Changing a nanobody against a Shewanella YqcC family protein

Target, the YqcC family protein (possibly one domain of it): MPYTSVLLLLNELEHALHRAGLWHSVAPKPQALASTAPFCCDTMSFDAWLQFIFLPRFTALLESGQPLPAMALAPMAEHVWGQQVEFAELISVITRLDDAVNAA

Starting nanobody, the binder: QVQLVESGGGLVQAGGSLRLSCAASGFTSTGSYDAWYRQAPGKEREWVAAIELVFDEMKYADSVKGRFTISRDNAKNTVYLQMNSLKPEDTAVYYCYVWYYNEYWGQGTQVTVSA

Structure prediction before any mutation:
């Protein structure tokens, strides 16, 4: 299977979000998804964007077998969580995910 | 030191074309989000187009859809805005915007579309 290591890291990302207490039970409204800001940052948190936009769309992309785009999620993760030691694991998973995608 | 330098603006007749460039320096990759904004005299700066890196997804304001195309050359660390079928209403200073750990703005390049 192409992208097996990336798929494992997506699973690790989901687990890391749960462990950090950042997994949401309610999805954003449809209009929040139409944001023009980076990572929809004006309408939802980065963790909500990861859960409701990134994970579903990127999983579908991996399953399609199409070439992966360049990826740089770590800059936003550092921006929102970089000053909080309790999110160091989450940032680490995201950084490793960026590295794996860009190496594929 | 991150810097964004726009070029390619100028004076053009309505119906004409221009290609704007935004060269980024001071970091090793393109940003996580690249965009163009514009500001006409006496108006607020408005969003024009963007590329979100993760999905390489291009988005456009309704006023420019079908006429403008945003693109990126990763080897040159440069973002482009191809502007076709220009209208006098497109007259503005165009600003490059990059998100990479923080937001960065270019100094702007003037585009003037004469009737």
């Amino acid at each position: 299977m192409p992208y097996t290591s990336v798929l494992l890291l997506l699973n690790e990302l989901e687990h890391a979000l749960h462990r950090a207490g950042l997994w949401h039970s309610v999805a954003p409204k449809p209009q929040a998804l139409a944001s023009t800001a980076p990572f929809c940052c004006d309408t939802m948190s980065f963790d909500a964007w990861l859960q409701f936009i990134f994970l579903p769309r990127f999983t579908a992309l991996l399953e399609s077998g199409q070439p992966l785009p360049a990826m740089a999620l770590a800059p936003m993760a550092e921006h929102v969580w970089g000053q909080q030691v309790e999110f160091a694991e989450l940032i680490s998973v995201i950084t490793r995910l960026d590295d794996a995608v860009n190496a594929a | 030191q991150v810097q964004l330098v726009e070029s390619g603006g100028g004076l053009v007749q309505a119906g004409g074309s221009l290609r704007l460039s935004c060269a980024a320096s001071g970091f090793t990759s393109t940003g996580s989000y690249d965009a163009w904004y514009r500001q006409a005299p006496g108006k607020e700066r408005e969003w024009v187009a963007a590329i979100e890196l993760v999905f390489d997804e291009m988005k456009y304001a309704d006023s420019v859809k079908g006429r403008f195309t945003i693109s990126r050359d990763n080897a040159k660390n440069t973002v482009y805005l191809q502007m076709n079928s220009l209208k006098p209403e497109d007259t503005a200073v165009y600003y490059c915007y990059v998100w990479y750990y923080n937001e960065y703005w270019g100094q702007g390049t003037q585009v003037t579309v004469s009737a």

The site combines target loop residues, including Thr36 to Phe39 and Pro69 to Ala72, with helical ones such as Phe54, Arg57, Phe58 and His79. Numbering runs sequentially along each chain, without an antibody scheme. All structures and outcomes here are predictions, not measurements. Each step changes the parent sequence, the best binder so far, which stays the same unless stated.

Problem: Binder Ser29, in CDR1, makes no consistent target contact. What does S29L do?

Solution: The modelled interaction gets weaker, and no reliable binding arrangement emerges. The contacts do not explain why.

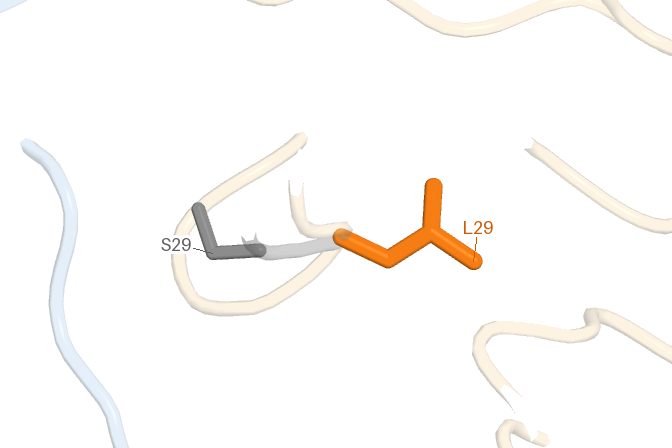
S29L overlaid on the parent's pose, with old side chains gray, new ones orange and target residues blue, though none is near enough to appear here. In every panel, a dashed line is a polar contact in that particular model; a bond that most other predictions lack is treated as absent in the text.

Problem: Binder Leu53, in CDR2, grazes target Pro69 and Ala70. What follows from L53M?

Solution: Predicted binding is essentially unchanged. The flexible methionine reaches target Phe39, apparently just trading one nonpolar contact for another.

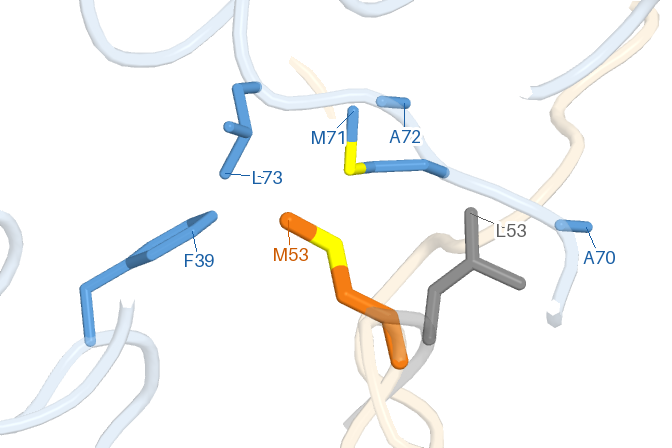
L53M with target Phe39 and Ala70 to Leu73.

Problem: Binder Tyr33 hydrogen-bonds to the target's Thr36 backbone and rests against Ala37 and Pro38. Binder Val54 meets target Phe54 and Met71. How does Y33V+V54I fare?

Solution: It is far less likely to bind, by the model, and has no dependable placement. Valine lacks tyrosine's ring and hydroxyl, while isoleucine adds bulk; either could be responsible.

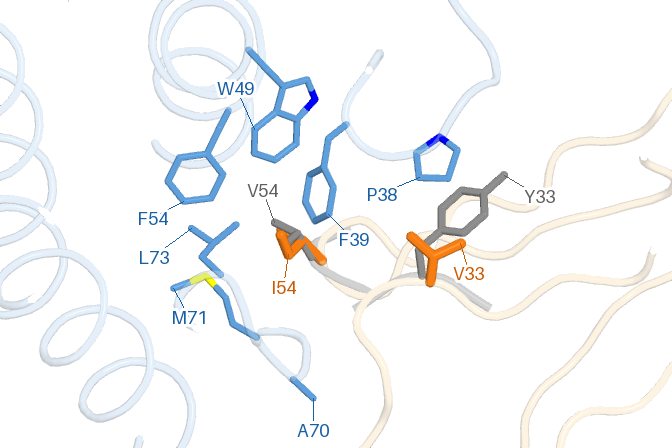
Y33V+V54I with target Pro38, Phe39, Phe54 and Met71.

Problem: Binder Phe55 lies against target Phe54, Arg57 and Phe58, and binder Tyr100, in CDR3, against target Pro75. What about F55Y+Y100T?

Solution: The pair is predicted to weaken binding greatly, leaving the complex uncertain. Burying a new hydroxyl at 55 or losing the ring at 100 might be the cost.

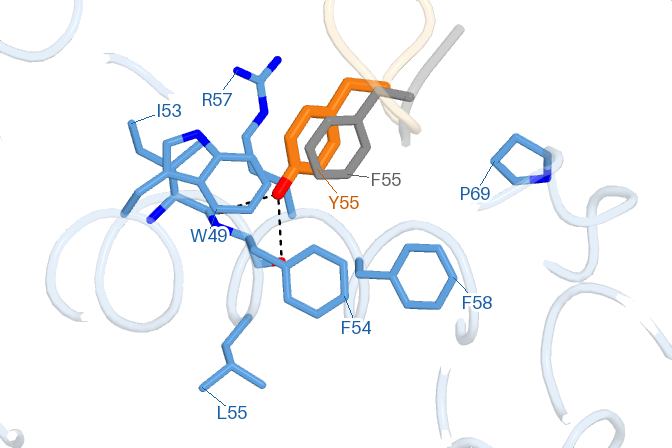
F55Y with target Phe54, Arg57 and Phe58.

Problem: Binder Tyr33 lies along target Thr36 to Pro38. What happens with Y33N?

Solution: The modelled interaction gets much weaker, without a convincing fit. Asparagine can hydrogen-bond, but probably lacks the reach and flat surface that suit this loop.

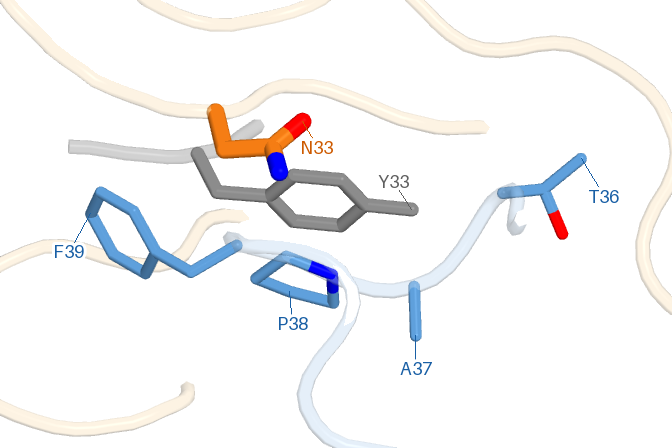
Y33N with target Thr36 to Phe39.

Problem: Binder Ser32 touches target Phe39 and hydrogen-bonds to the Ala72 backbone, while binder Leu53 skims target Pro69 and Ala70. What comes of S32L+L53P?

Solution: This variant is far more likely to bind, by the model, and becomes the parent sequence. Leu32 gives up the hydrogen bond and only brushes target Ala72. Pro53 settles against target Phe39, and binder Tyr33 gains close contact with target Thr36. Proline may brace CDR2 in a useful shape, though the gain belongs to the pair.

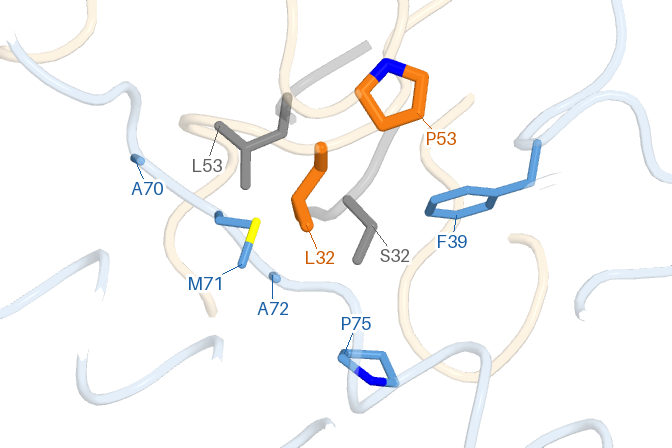
S32L+L53P with target Phe39, Ala70 to Ala72 and Pro75.

Problem: Binder Val54 now sits against target Phe58 and Met71. What does V54Y do?

Solution: Predicted binding falls sharply, and the model cannot place the binder with confidence. A large ring probably overfills a space suited to valine.

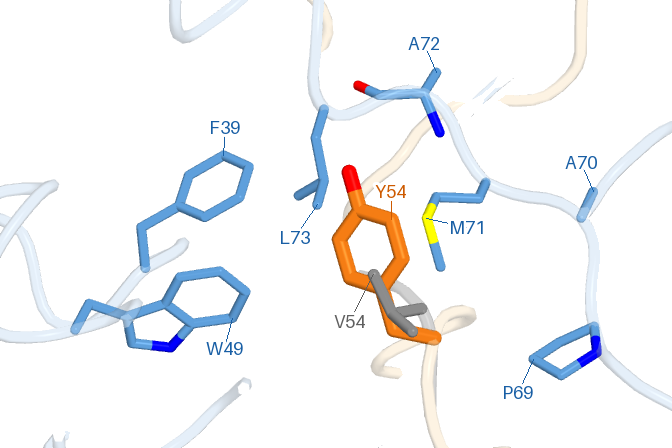
V54Y with target Phe39, Trp49 and Pro69 to Leu73.

Problem: Binder Tyr97 and Tyr100 rest on target Pro38 and Pro75, respectively. How does Y97S+Y100F compare?

Solution: The modelled interaction becomes far weaker, its geometry unresolved. Aromatic rings stack well on proline, so losing one at 97 is a plausible cause, but the hydroxyl missing at 100 may also matter.

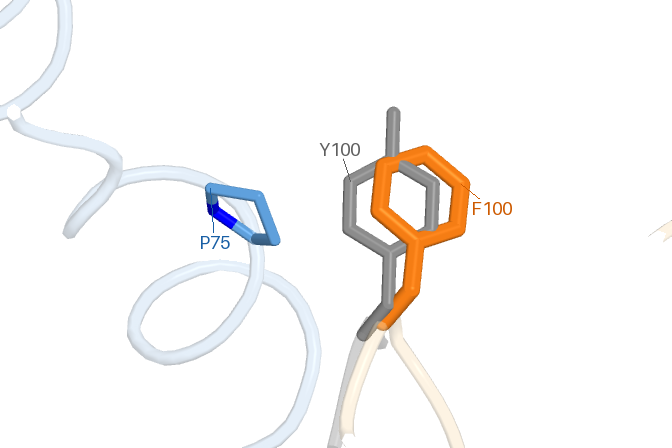
Y100F with target Pro75.

Problem: Binder Pro53 contacts target Phe39, and binder Phe55 contacts target Phe54, Arg57 and Phe58. What is the effect of P53V+F55P?

Solution: Binding is much less likely, by the model, and no credible complex forms. Shifting the proline may reshape CDR2, and the aromatic ring at 55 is gone too.

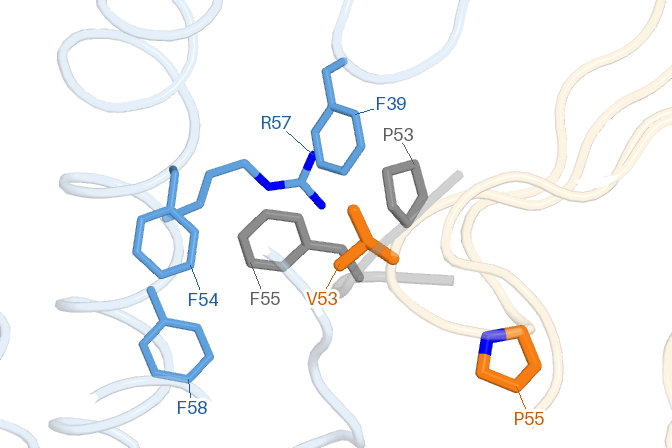
P53V+F55P overlaid on the parent's pose, with target Phe39, Phe54, Arg57 and Phe58.

Problem: Binder Gly31 lightly touches target Ala70. What follows from G31D?

Solution: The change is predicted to weaken binding substantially. Asp31 only grazes target Ala70, Met71 and Ala72, none of which complements its charge. Losing glycine's backbone freedom could also hurt.

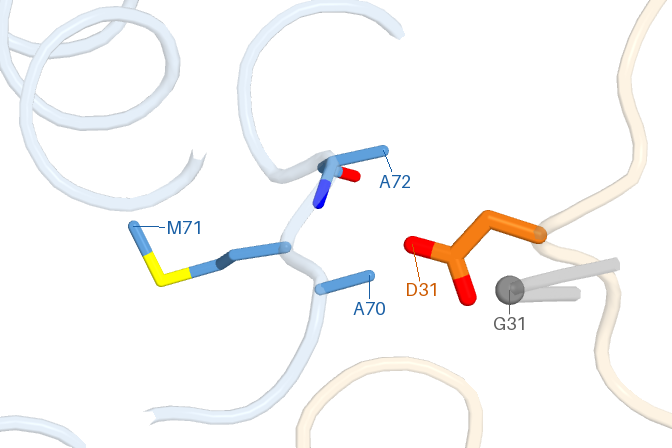
G31D with target Ala70 to Ala72, the parent overlaid on the new pose.

Problem: Binder Trp99 spans target Pro38, Pro75, Met76 and His79. What happens with W99H?

Solution: The modelled interaction gets much weaker, and the binder's position becomes uncertain. The smaller, more polar histidine probably cannot bridge the target's loop and helix.

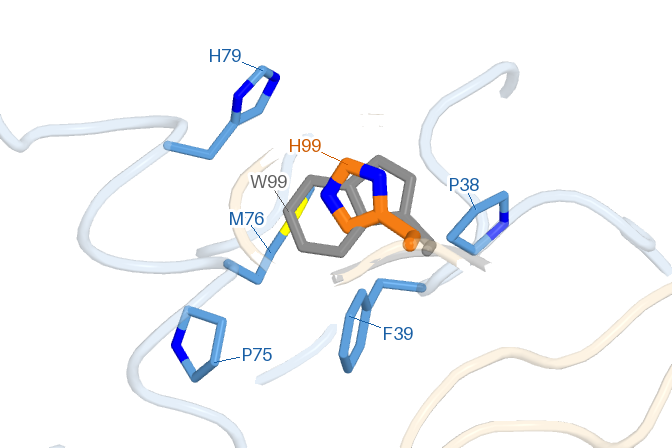
W99H with target Pro38, Phe39, Pro75, Met76 and His79.

Problem: Binder Phe55 adjoins target Phe54, Arg57 and Phe58, and binder Tyr97 adjoins target Pro38. How does F55W+Y97L fare?

Solution: It is less likely to bind, by the model. Trp55 keeps those partners and adds target Pro69 and Met71, but Leu97 has no lasting contact. Binder Tyr33 also loses its packing against target Thr36, and binder Trp99 leaves target Pro75. The larger ring may shift the binder, or the loss at Pro38 may outweigh its gains.

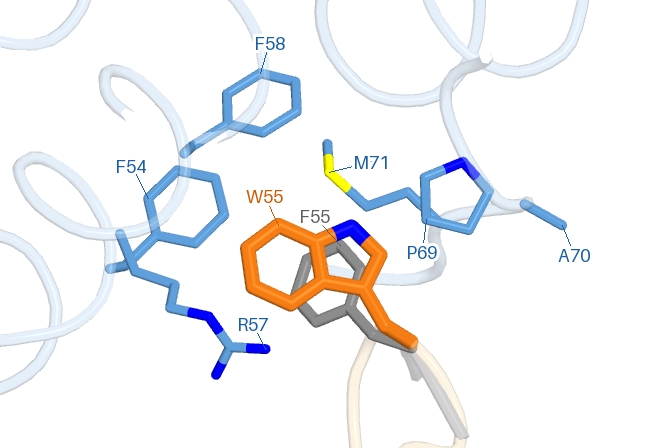
F55W with target Phe54, Arg57, Phe58 and Pro69 to Met71, the parent overlaid on the new pose.

Problem: Binder Pro53 lies against target Phe39. What does P53A do?

Solution: Predicted binding drops steeply, with no trustworthy arrangement. This isolates proline's importance in the parent sequence. Since methionine reached Phe39 without benefit, backbone rigidity probably matters alongside contact.

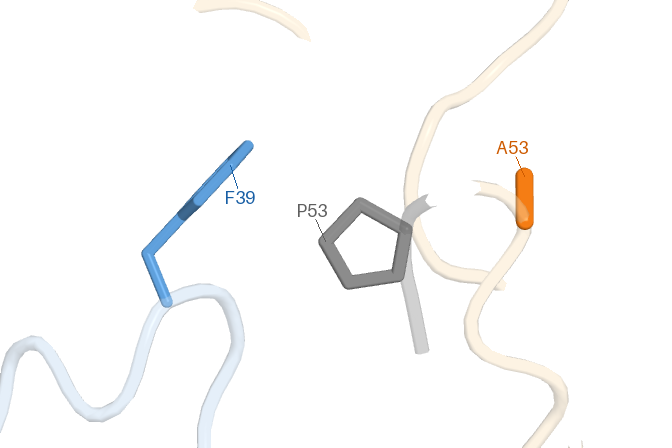
P53A with target Phe39.

Problem: Binder Glu57, in CDR2, forms a salt bridge with target Arg57. What comes of E57D?

Solution: The modelled interaction gets stronger, and E57D joins the parent sequence. Asp57 keeps the salt bridge, while binder Lys59 gains a hydrogen bond to the target's Leu33 backbone. The shorter acid may draw this edge of the interface closer.

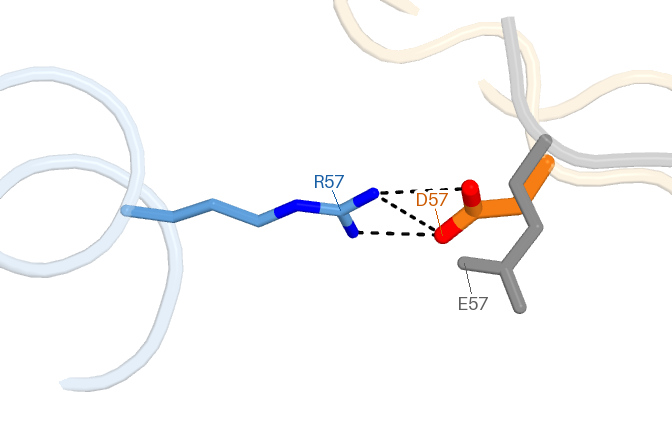
E57D with target Arg57.

Problem: Binder Ser29 has no regular target partner, and binder Thr30 rests against target Ala70. What about S29I+T30A?

Solution: The pair is predicted to strengthen binding, and both changes carry forward. Ile29 still has no steady partner, and Ala30 only skims target Ala70, so contacts do not explain the gain. Leucine at 29 fared worse earlier, which argues against a simple preference for nonpolar residues.

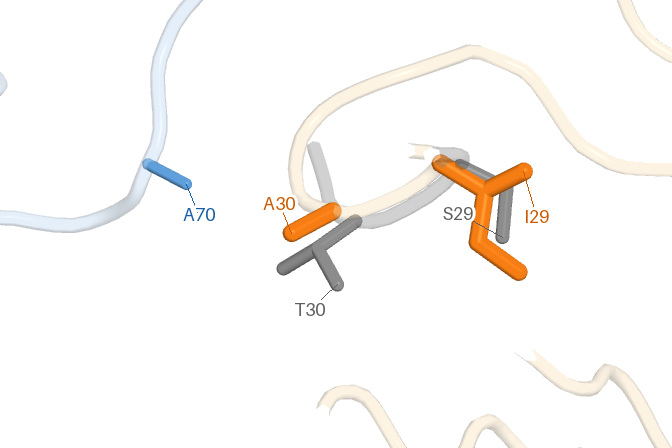
S29I+T30A with target Ala70.

Problem: Binder Ala30 brushes target Ala70, and binder Tyr97 sits on target Pro38. What is the effect of A30Y+Y97E?

Solution: This variant is far less likely to bind, by the model. Tyr30 presses against target Ala70 and binder Val54 picks up target Phe54, but Glu97 has no stable contact, and binder Lys59 loses its bond to target Leu33. An acid probably suits Pro38 poorly, though Tyr30 may share the blame.

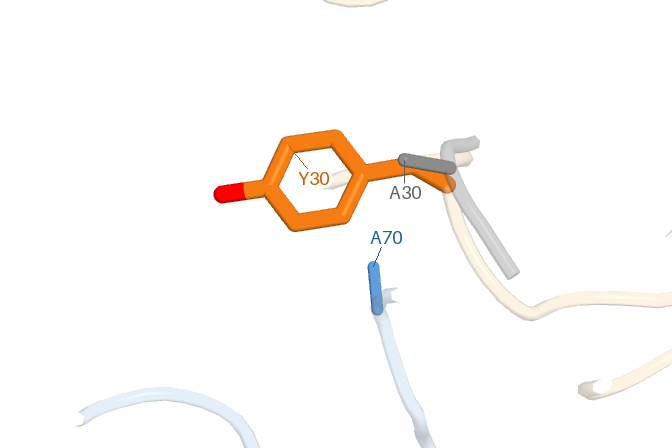
A30Y with target Ala70.

The best design overall carries S29I+T30A+S32L+L53P+E57D. It has a confidently modelled interface and is far more likely to bind than the starting nanobody, by the model.

Final sequence: QVQLVESGGGLVQAGGSLRLSCAASGFTIAGLYDAWYRQAPGKEREWVAAIEPVFDDMKYADSVKGRFTISRDNAKNTVYLQMNSLKPEDTAVYYCYVWYYNEYWGQGTQVTVSA

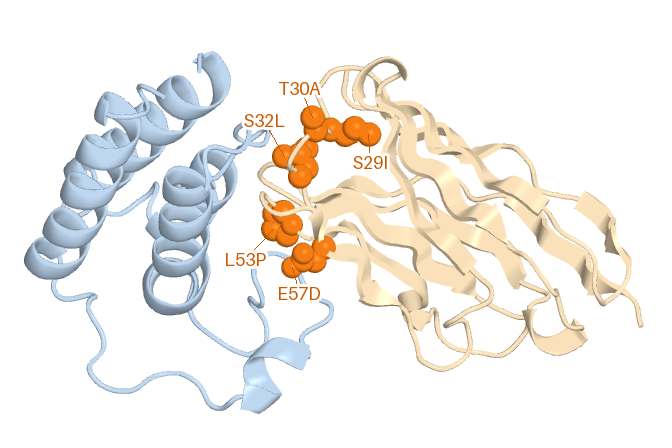
The final complex, with the target pale blue, the binder pale orange and side chains that differ from the start as orange spheres.

Against this target, the predictions favor aromatic coverage of exposed prolines: binder Tyr33 along target Thr36 to Pro38, Tyr97 on Pro38, Trp99 between Pro38 and the Met76 helix, and Tyr100 and Tyr101 on Pro75. Framework Trp47 adds contact with target Thr36. In CDR2, they favor rigid Pro53 against target Phe39, compact Val54 against Phe58 and Met71, and Phe55 against Phe54, Arg57 and Phe58. Binder Asp57 supplies a short acid for target Arg57, while binder Lys59 bonds to the backbone of target Leu33 and Ser35.

The predictions disfavor smaller side chains at binder positions 33 and 99, alanine at 53, a large ring at 54 and an acid at 31. Every variant replacing binder Phe55, Tyr97 or Tyr100 also fared worse, although those changes always came in pairs, so their individual roles are less certain.